Engineer: The target is a putative circadian clock protein from Euryarchaeota: MLSGGLPRESICAVIGTYGTGKTTFALQFAYEGLSRGESVIYISLEEREELLRATMAQKGWDPERFGDRFYLLRLDPTDFNLAISSIKSELPALIRSVKASRVIIDPISLFEGLFLDEAARRQEMFRFIEVMRDEACTLVLTSETNTANPEGSRYGLVEYLADTVILLRYVRSAGLTEVHLALEVVKMRRSPHSREIKPFEILEDQIMVYSEASLF

The starting nanobody, numbered sequentially, is: ELQLVESGGGLVQAGGSLTVSCAASGFTLSNYLSGWSRQAPGKERELVAMIKKDGSTYYADTVEGRFTISRDNAKNTLYLQMNSLKPEDTAMYYCVAYVRDSSGPIPLPDRYWGQGTQVTVSG

Predicted starting complex, target first:
Amino acid sequence: MLSGGLPRESICAVIGTYGTGKTTFALQFAYEGLSRGESVIYISLEEREELLRATMAQKGWDPERFGDRFYLLRLDPTDFNLAISSIKSELPALIRSVKASRVIIDPISLFEGLFLDEAARRQEMFRFIEVMRDEACTLVLTSETNTANPEGSRYGLVEYLADTVILLRYVRSAGLTEVHLALEVVKMRRSPHSREIKPFEILEDQIMVYSEASLF
Amino acid sequence: ELQLVESGGGLVQAGGSLTVSCAASGFTLSNYLSGWSRQAPGKERELVAMIKKDGSTYYADTVEGRFTISRDNAKNTLYLQMNSLKPEDTAMYYCVAYVRDSSGPIPLPDRYWGQGTQVTVSG
Repeated sequence: MLSGGLPRESICAVIGTYGTGKTTFALQFAYEGLSRGESVIYISLEEREELLRATMAQKGWDPERFGDRFYLLRLDPTDFNLAISSIKSELPALIRSVKASRVIIDPISLFEGLFLDEAARRQEMFRFIEVMRDEACTLVLTSETNTANPEGSRYGLVEYLADTVILLRYVRSAGLTEVHLALEVVKMRRSPHSREIKPFEILEDQIMVYSEASLF
Repeated sequence: ELQLVESGGGLVQAGGSLTVSCAASGFTLSNYLSGWSRQAPGKERELVAMIKKDGSTYYADTVEGRFTISRDNAKNTLYLQMNSLKPEDTAMYYCVAYVRDSSGPIPLPDRYWGQGTQVTVSG
């Protein structure tokens, strides 16, 4: 649902702590594209195959139904040179080869973490984003939050590079007895957006945002 | 067990030709996207040619018109014919396939690499 509202050929950062639905959001974005006949590339940098499989099973997602339109690259971030080349060189070529319209990197923070020097990290991320802007695809980058700034990304970079920034978090209701999953659009360069915090749920077959506002 | 084994690399003079091959076992190559990447010393690995299930192809700009990817389905083997070779084509050449991993209850597509074959182009 939400993934269908993102500006086409843009870069979206999805930031949140563990358990706030970043991977589910990214998979919903992928599934929406596949359901529309698009080709999708999903880059996974974490060993969370059980979560990916469970989420896809809940949605009734059968990769065989989508044929050769879904491409998963499971990267090992401890293999530094291969992980770097996969994202910087293989990914653009694969996008062009299969004419992918949606690309996900989940999470981009593990790619960023490959660069120990902060200046090098900034430079490489800027170059990567410039390369991706030349591709005719919509890019979703997920990131953990920064422990020192829970509303920012792990390394403080993607929120400045992306066109759209979405924050997923838990919020406490006014009654202090419930904690709810919430979504906030904190930046959207290409269209108007609401700064209101929107409650959402992770349902068996989708993410549901409880709002009349058009956020996406 | 899924395996990709490259062969046919070697030393060739600039302007020459060479064919490298990749034998696949444990899966049917023609059912999946496959191709060739290369990595020159000190450079990042780059994807140079792909062939899709339906037989359509992709080439990187740096090799377009000089390299030809093909597949022999009966031999389960992928080929890269390299013509008009240049010193900058010197690299380790890797076969890649994007194969559905069937180890879990829902198969996930993933990629598999061979060990590579060295192509050296002398000027």

Analyst: All structures and binding effects here are computed predictions, presumably reasonable but not measured.

Engineer: Binder Leu108 rests against target Arg53, Met56 and Leu72, while Asp110 salt-bridges target Arg74. Is binding preserved, improved or reduced following Leu108→Asp/Asp110→Pro?

Analyst: Greatly reduced, by prediction, with no reliable placement on the target. Losing either the hydrophobic contact or the salt bridge could be responsible.

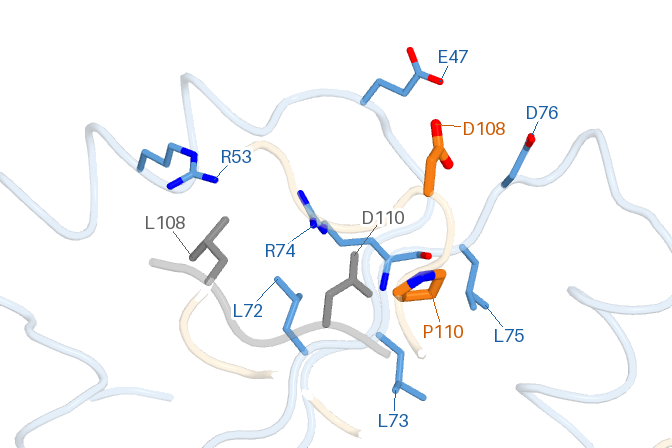
Leu108→Asp/Asp110→Pro overlaid on the reference pose, with old side chains gray, new ones orange, and target residues, including Arg53, Leu72 and Arg74, blue. These views use one predicted model apiece and draw its polar contacts as dashes; the text goes by what most predictions agree on, which may be fewer bonds.

Engineer: Binder Arg111 touches target Leu73, hydrogen-bonds to Ser86 and salt-bridges Glu90. Would binding be better or worse after Arg111→Asn?

Analyst: Much worse, apparently: no dependable complex is predicted. Asparagine probably supplies neither arginine's charge pairing nor its packing.

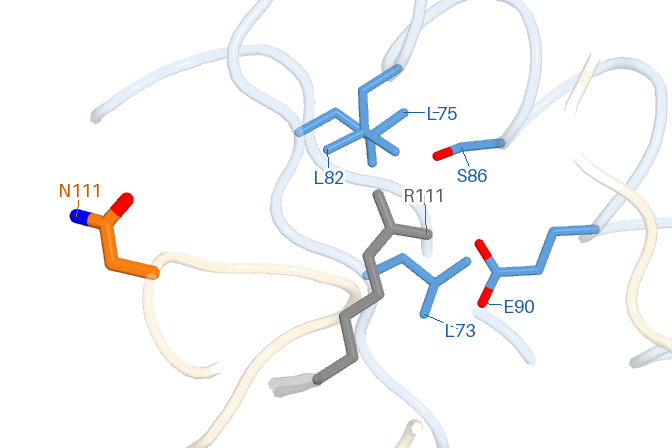
Arg111→Asn overlaid on the reference pose, near target Leu73, Ser86 and Glu90.

Engineer: Binder Pro109 lies against target Phe70 and Leu72. Should I prioritize Pro109→Ile?

Analyst: Yes, predicted binding rises, and this mutant becomes the reference. Ile109 contacts target Tyr71, Leu72 and Leu73, forming backbone hydrogen bonds with Leu72 and Arg74. Unlike proline, it has a backbone NH, which likely helps CDR3 pair with this strand.

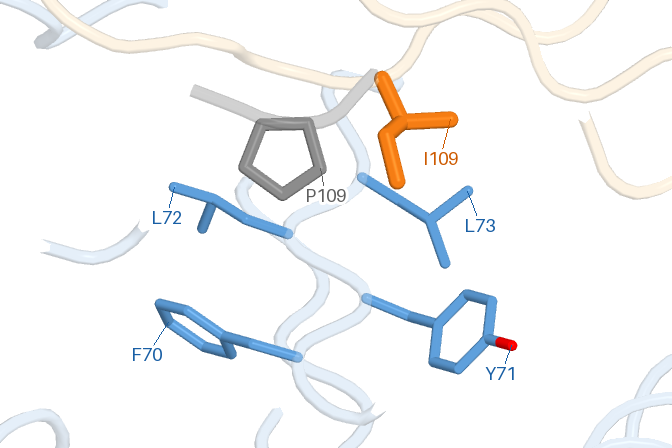
Pro109→Ile beside target Phe70, Tyr71, Leu72 and Leu73.

Engineer: Binder Asp110 pairs with target Arg74, and Arg111 with target Glu90 while touching Leu75. How does binding fare following Asp110→Ile/Arg111→Met?

Analyst: It is predicted to drop sharply. The binder shifts, with Ile110 meeting target Glu49 and Met111 meeting target Leu73. Both salt bridges disappear, but their costs cannot be separated.

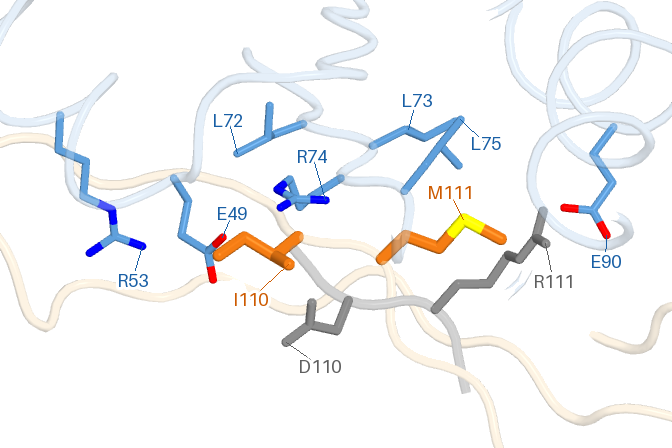
Asp110→Ile/Arg111→Met near target Glu49, Leu73, Arg74 and Glu90.

Engineer: Binder Ile106 contacts target Glu49, Arg53 and Met56, and Ile109 lines the target strand. Better or worse after Ile106→Gly/Ile109→Arg?

Analyst: Worse, in the prediction. Gly106 makes a backbone hydrogen bond to target Glu49 and Arg109 keeps the strand pairing, but both lose their packing, suggesting that hydrophobic side chains matter too.

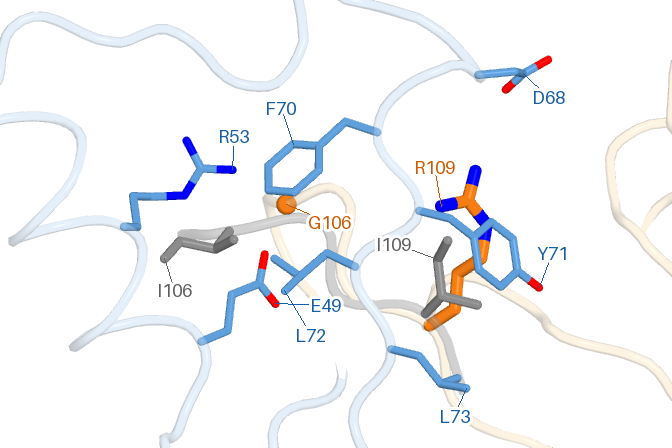
Ile106→Gly/Ile109→Arg near target Glu49, Met56, Tyr71 and Leu73.

Engineer: Binder Gly104 has no stable contact, while Leu108 sits against target Glu49, Leu72 and Arg74. Is Gly104→Met/Leu108→Gln worth prioritizing?

Analyst: No, expected binding falls steeply. Met104 grazes target Arg53, Gln108 hydrogen-bonds to it, and binder Ile109 loses its backbone bond to target Arg74. A polar residue at 108 may suit this patch poorly.

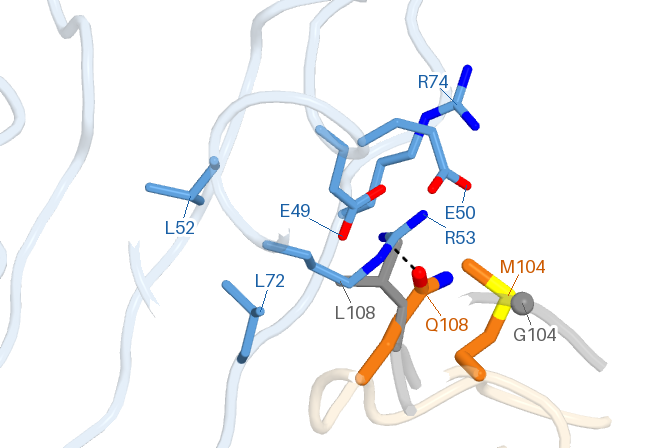
Gly104→Met/Leu108→Gln near target Glu49, Arg53, Leu72 and Arg74.

Engineer: Binder Tyr98 covers target Leu73 and Leu94, and Ile106 meets target Glu49, Arg53 and Met56. What happens to binding with Tyr98→Arg/Ile106→Leu?

Analyst: Modelled binding is greatly reduced, and no trustworthy arrangement emerges. Putting a charge against two leucines is a plausible cause, though the change at 106 may contribute.

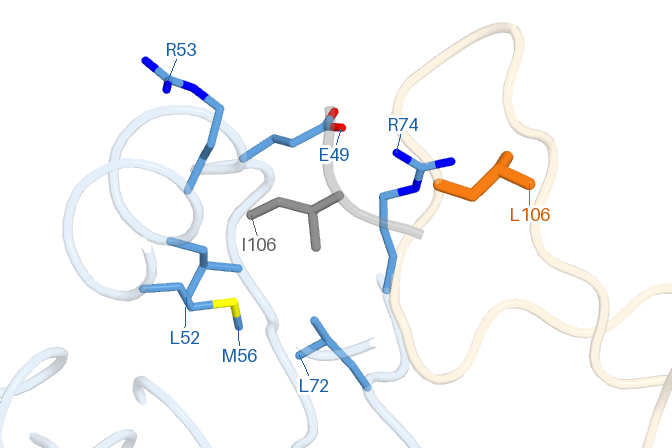
Ile106→Leu overlaid on the reference pose, near target Glu49, Arg53 and Met56.

Engineer: Binder Ile106 and Leu108 lie against the target's Glu49 helix, with Leu108 also reaching target Leu72 and Arg74. Would Ile106→Val/Leu108→Phe bind better or worse?

Analyst: Better, by prediction, so both changes enter the reference. Each residue keeps its partners and adds target Leu52, although binder Ile109 loses its backbone bond to target Arg74. Together they probably fill the space between helix and strand more snugly.

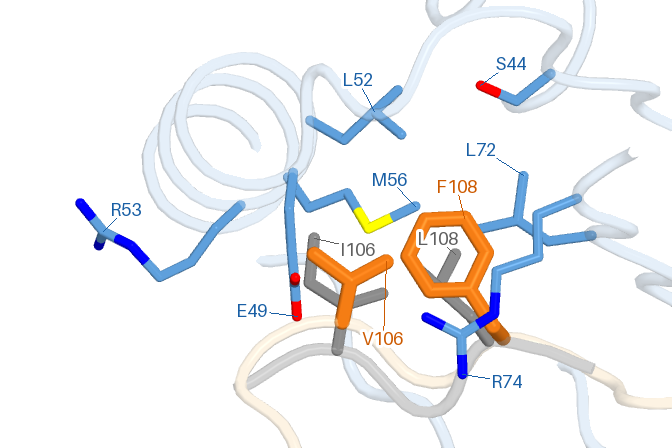
Ile106→Val/Leu108→Phe near target Glu49, Leu52, Leu72 and Arg74.

Engineer: Binder Tyr58 touches target Ala93, Arg96 and Ser97, and Phe108 occupies that space by target Leu52. Should I prioritize Tyr58→Phe/Phe108→Asp?

Analyst: No, computed binding falls a long way. Phe58 loses target Ala93. Asp108 leaves target Glu49 and Leu52 and salt-bridges Arg74, while binder Asp101 and Asp110 lose their bridges to it. The new pairing seems a poor trade.

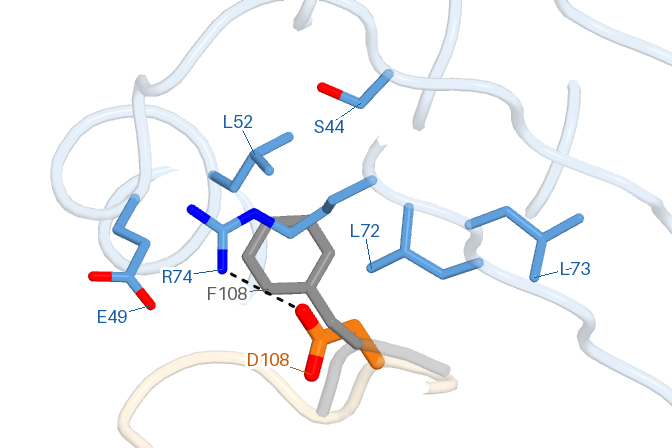
Phe108→Asp near target Glu49, Leu52, Leu72 and Arg74.

Engineer: Binder Lys53 salt-bridges target Asp68. Is binding preserved, improved or reduced following Lys53→Arg?

Analyst: Preserved, as modelled, and the reference stays. Arginine only brushes target Asp68, so that bridge probably contributes little.

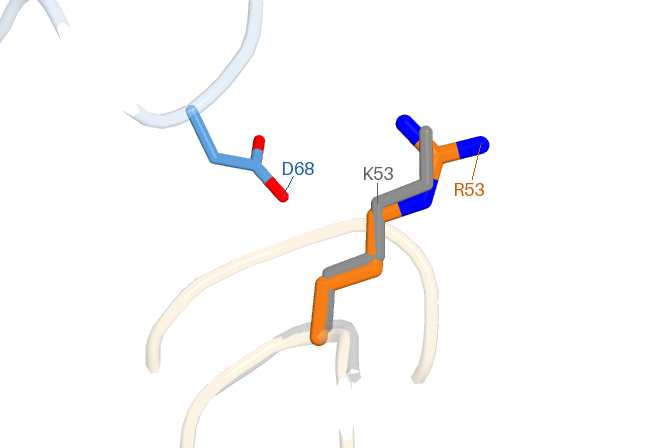
Lys53→Arg beside target Asp68.

Engineer: Binder Pro105 leans on target Arg53, and Arg111 pairs with target Glu90. Better or worse after Pro105→Glu/Arg111→Asp?

Analyst: Far worse, the prediction says. Glu105 gains a salt bridge to target Arg53, but the binder shifts and Asp111 merely skims target Leu82 and Ser86. Repulsion from target Glu90 is a likely factor.

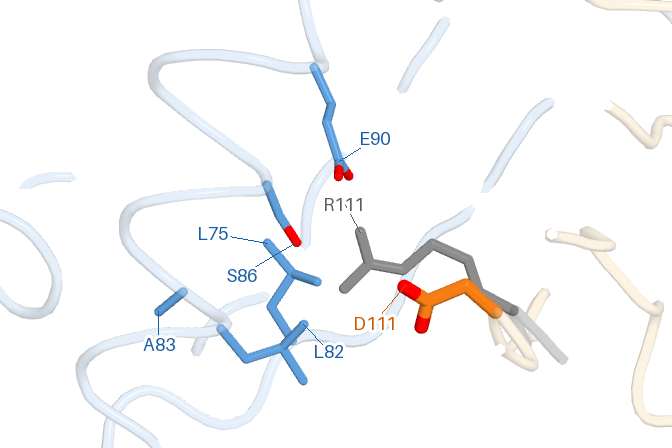
Arg111→Asp near target Leu82, Ser86 and Glu90.

Engineer: Binder Leu33 contacts target Tyr71 and Val98, and Tyr58 contacts target Ala93, Arg96 and Ser97. Does Leu33→Arg/Tyr58→Phe deserve priority?

Analyst: No, predicted binding falls heavily. Arg33 hydrogen-bonds to target Tyr71 and Ser97, while Phe58 retains only target Ala93. Lost packing at either position could explain it.

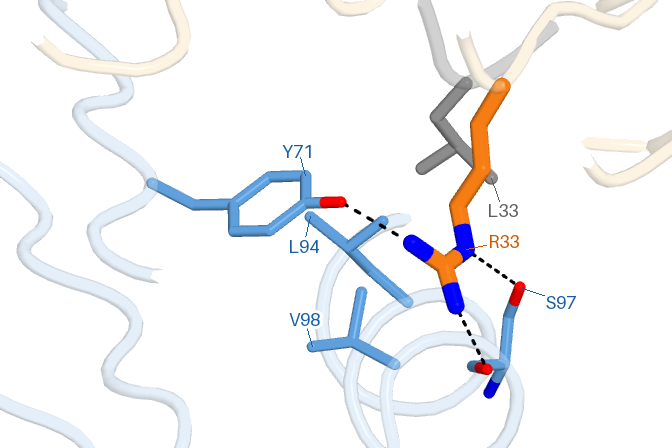
Leu33→Arg near target Tyr71, Ser97 and Val98.

Engineer: Binder Lys52 hardly reaches target Ser97 and Val98, and Tyr58 lies on the same helix. How does binding respond to Lys52→Arg/Tyr58→Trp?

Analyst: It is expected to stay similar, so neither change is kept. Trp58 retains tyrosine's partners. Arg52 hydrogen-bonds to the backbone of target Arg96 and Ser97, but nearby target Lys99 may offset that through repulsion.

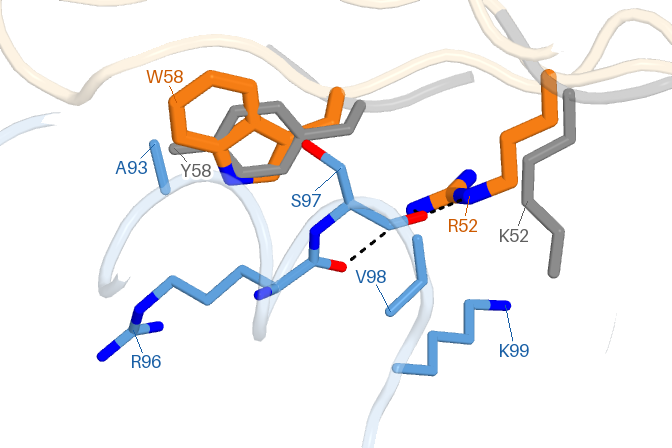
Lys52→Arg/Tyr58→Trp near target Ala93, Arg96, Ser97 and Lys99.

Engineer: Binder Gly104 still lacks a steady partner, and Arg111 salt-bridges target Glu90. Would Gly104→Ser/Arg111→Ile bind better or worse?

Analyst: Better, as computed, making this mutant the reference. Ser104 hydrogen-bonds to target Glu49, and Ile111 settles against target Leu75. Binder Ser37 and Arg45 take up target Glu90, and Ile109 regains its backbone bond to target Arg74. These gains apparently outweigh the lost bridge, though neither change can be credited alone.

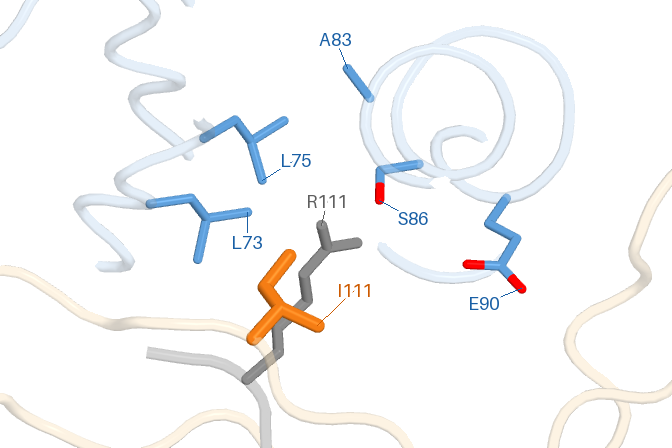
Arg111→Ile near target Leu73, Leu75 and Glu90.

Engineer: Binder Phe108 touches target Glu49, Leu52, Leu72 and Arg74, and Asp110 pairs with that arginine. Should I prioritize Phe108→Ile/Asp110→Ser?

Analyst: No, modelled binding falls. Binder Ile108 and Val106 both miss target Leu52, and the bridges from binder positions 101 and 110 to target Arg74 disappear. Either loss could matter.

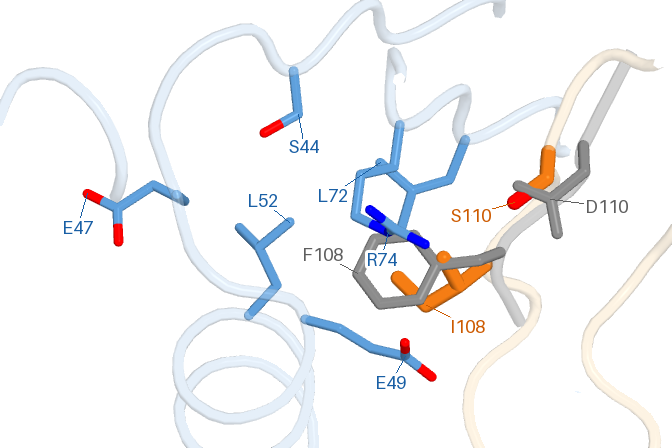
Phe108→Ile/Asp110→Ser near target Glu49, Leu52, Leu72 and Arg74.

Engineer: Binder Lys53 now only grazes target Asp68, and Pro105 rests on target Arg53. Is binding preserved, improved or reduced following Lys53→His/Pro105→His?

Analyst: Preserved, by prediction, leaving the reference unchanged. His53 hydrogen-bonds to target Asp68 and His105 stays against target Arg53. Both positions seem tolerant.

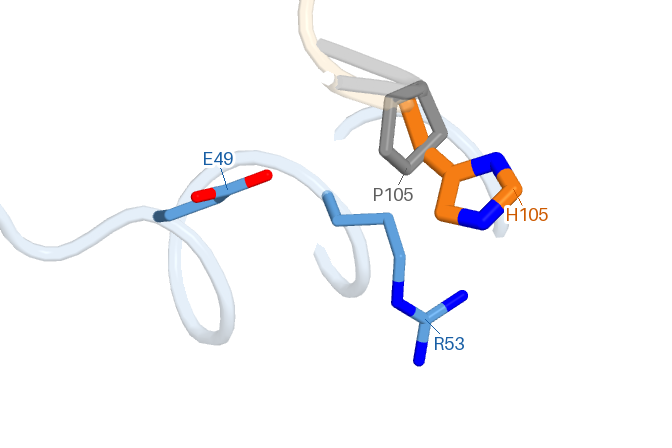
Pro105→His near target Glu49 and Arg53.

Engineer: Which design is best overall?

Analyst: The one carrying Gly104→Ser/Ile106→Val/Leu108→Phe/Pro109→Ile/Arg111→Ile, predicted to bind far better than the start: ELQLVESGGGLVQAGGSLTVSCAASGFTLSNYLSGWSRQAPGKERELVAMIKKDGSTYYADTVEGRFTISRDNAKNTLYLQMNSLKPEDTAMYYCVAYVRDSSSPVPFIDIYWGQGTQVTVSG

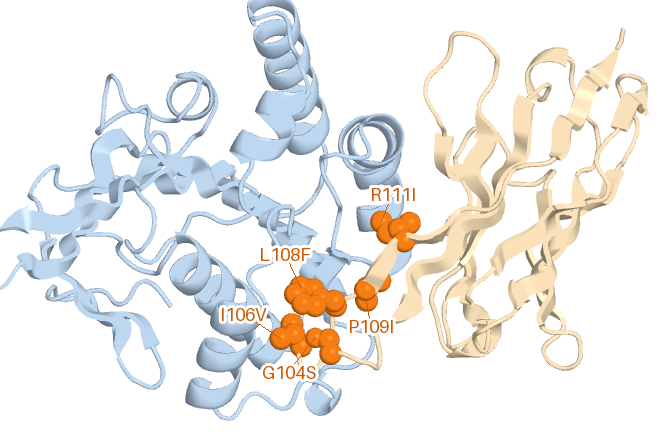
The final complex, with the target pale blue, the binder pale orange and side chains that differ from the start as orange spheres.

Engineer: What does this target want from a binder?

Analyst: The predictions favor a CDR3 that pairs its backbone with target Leu72 and Arg74 and surrounds that strand with hydrophobic side chains. On the binder, that means isoleucine at 109, with valine at 106 and phenylalanine at 108 reaching target Leu52. They also favor keeping binder Asp101 and Asp110 beside target Arg74, and Leu33, Tyr98 and an aromatic such as tyrosine or tryptophan at 58, though the evidence comes from contacts and combined changes. Binder position 111 suits arginine or, alongside Ser104, isoleucine, while 52, 53 and 105 allow some variety.

They disfavor asparagine at 111, and mutants that put aspartate there, remove Asp110, or place polar or charged residues at 33, 98 or 108. An added hydrogen bond or salt bridge is not enough to expect stronger binding when packing is lost.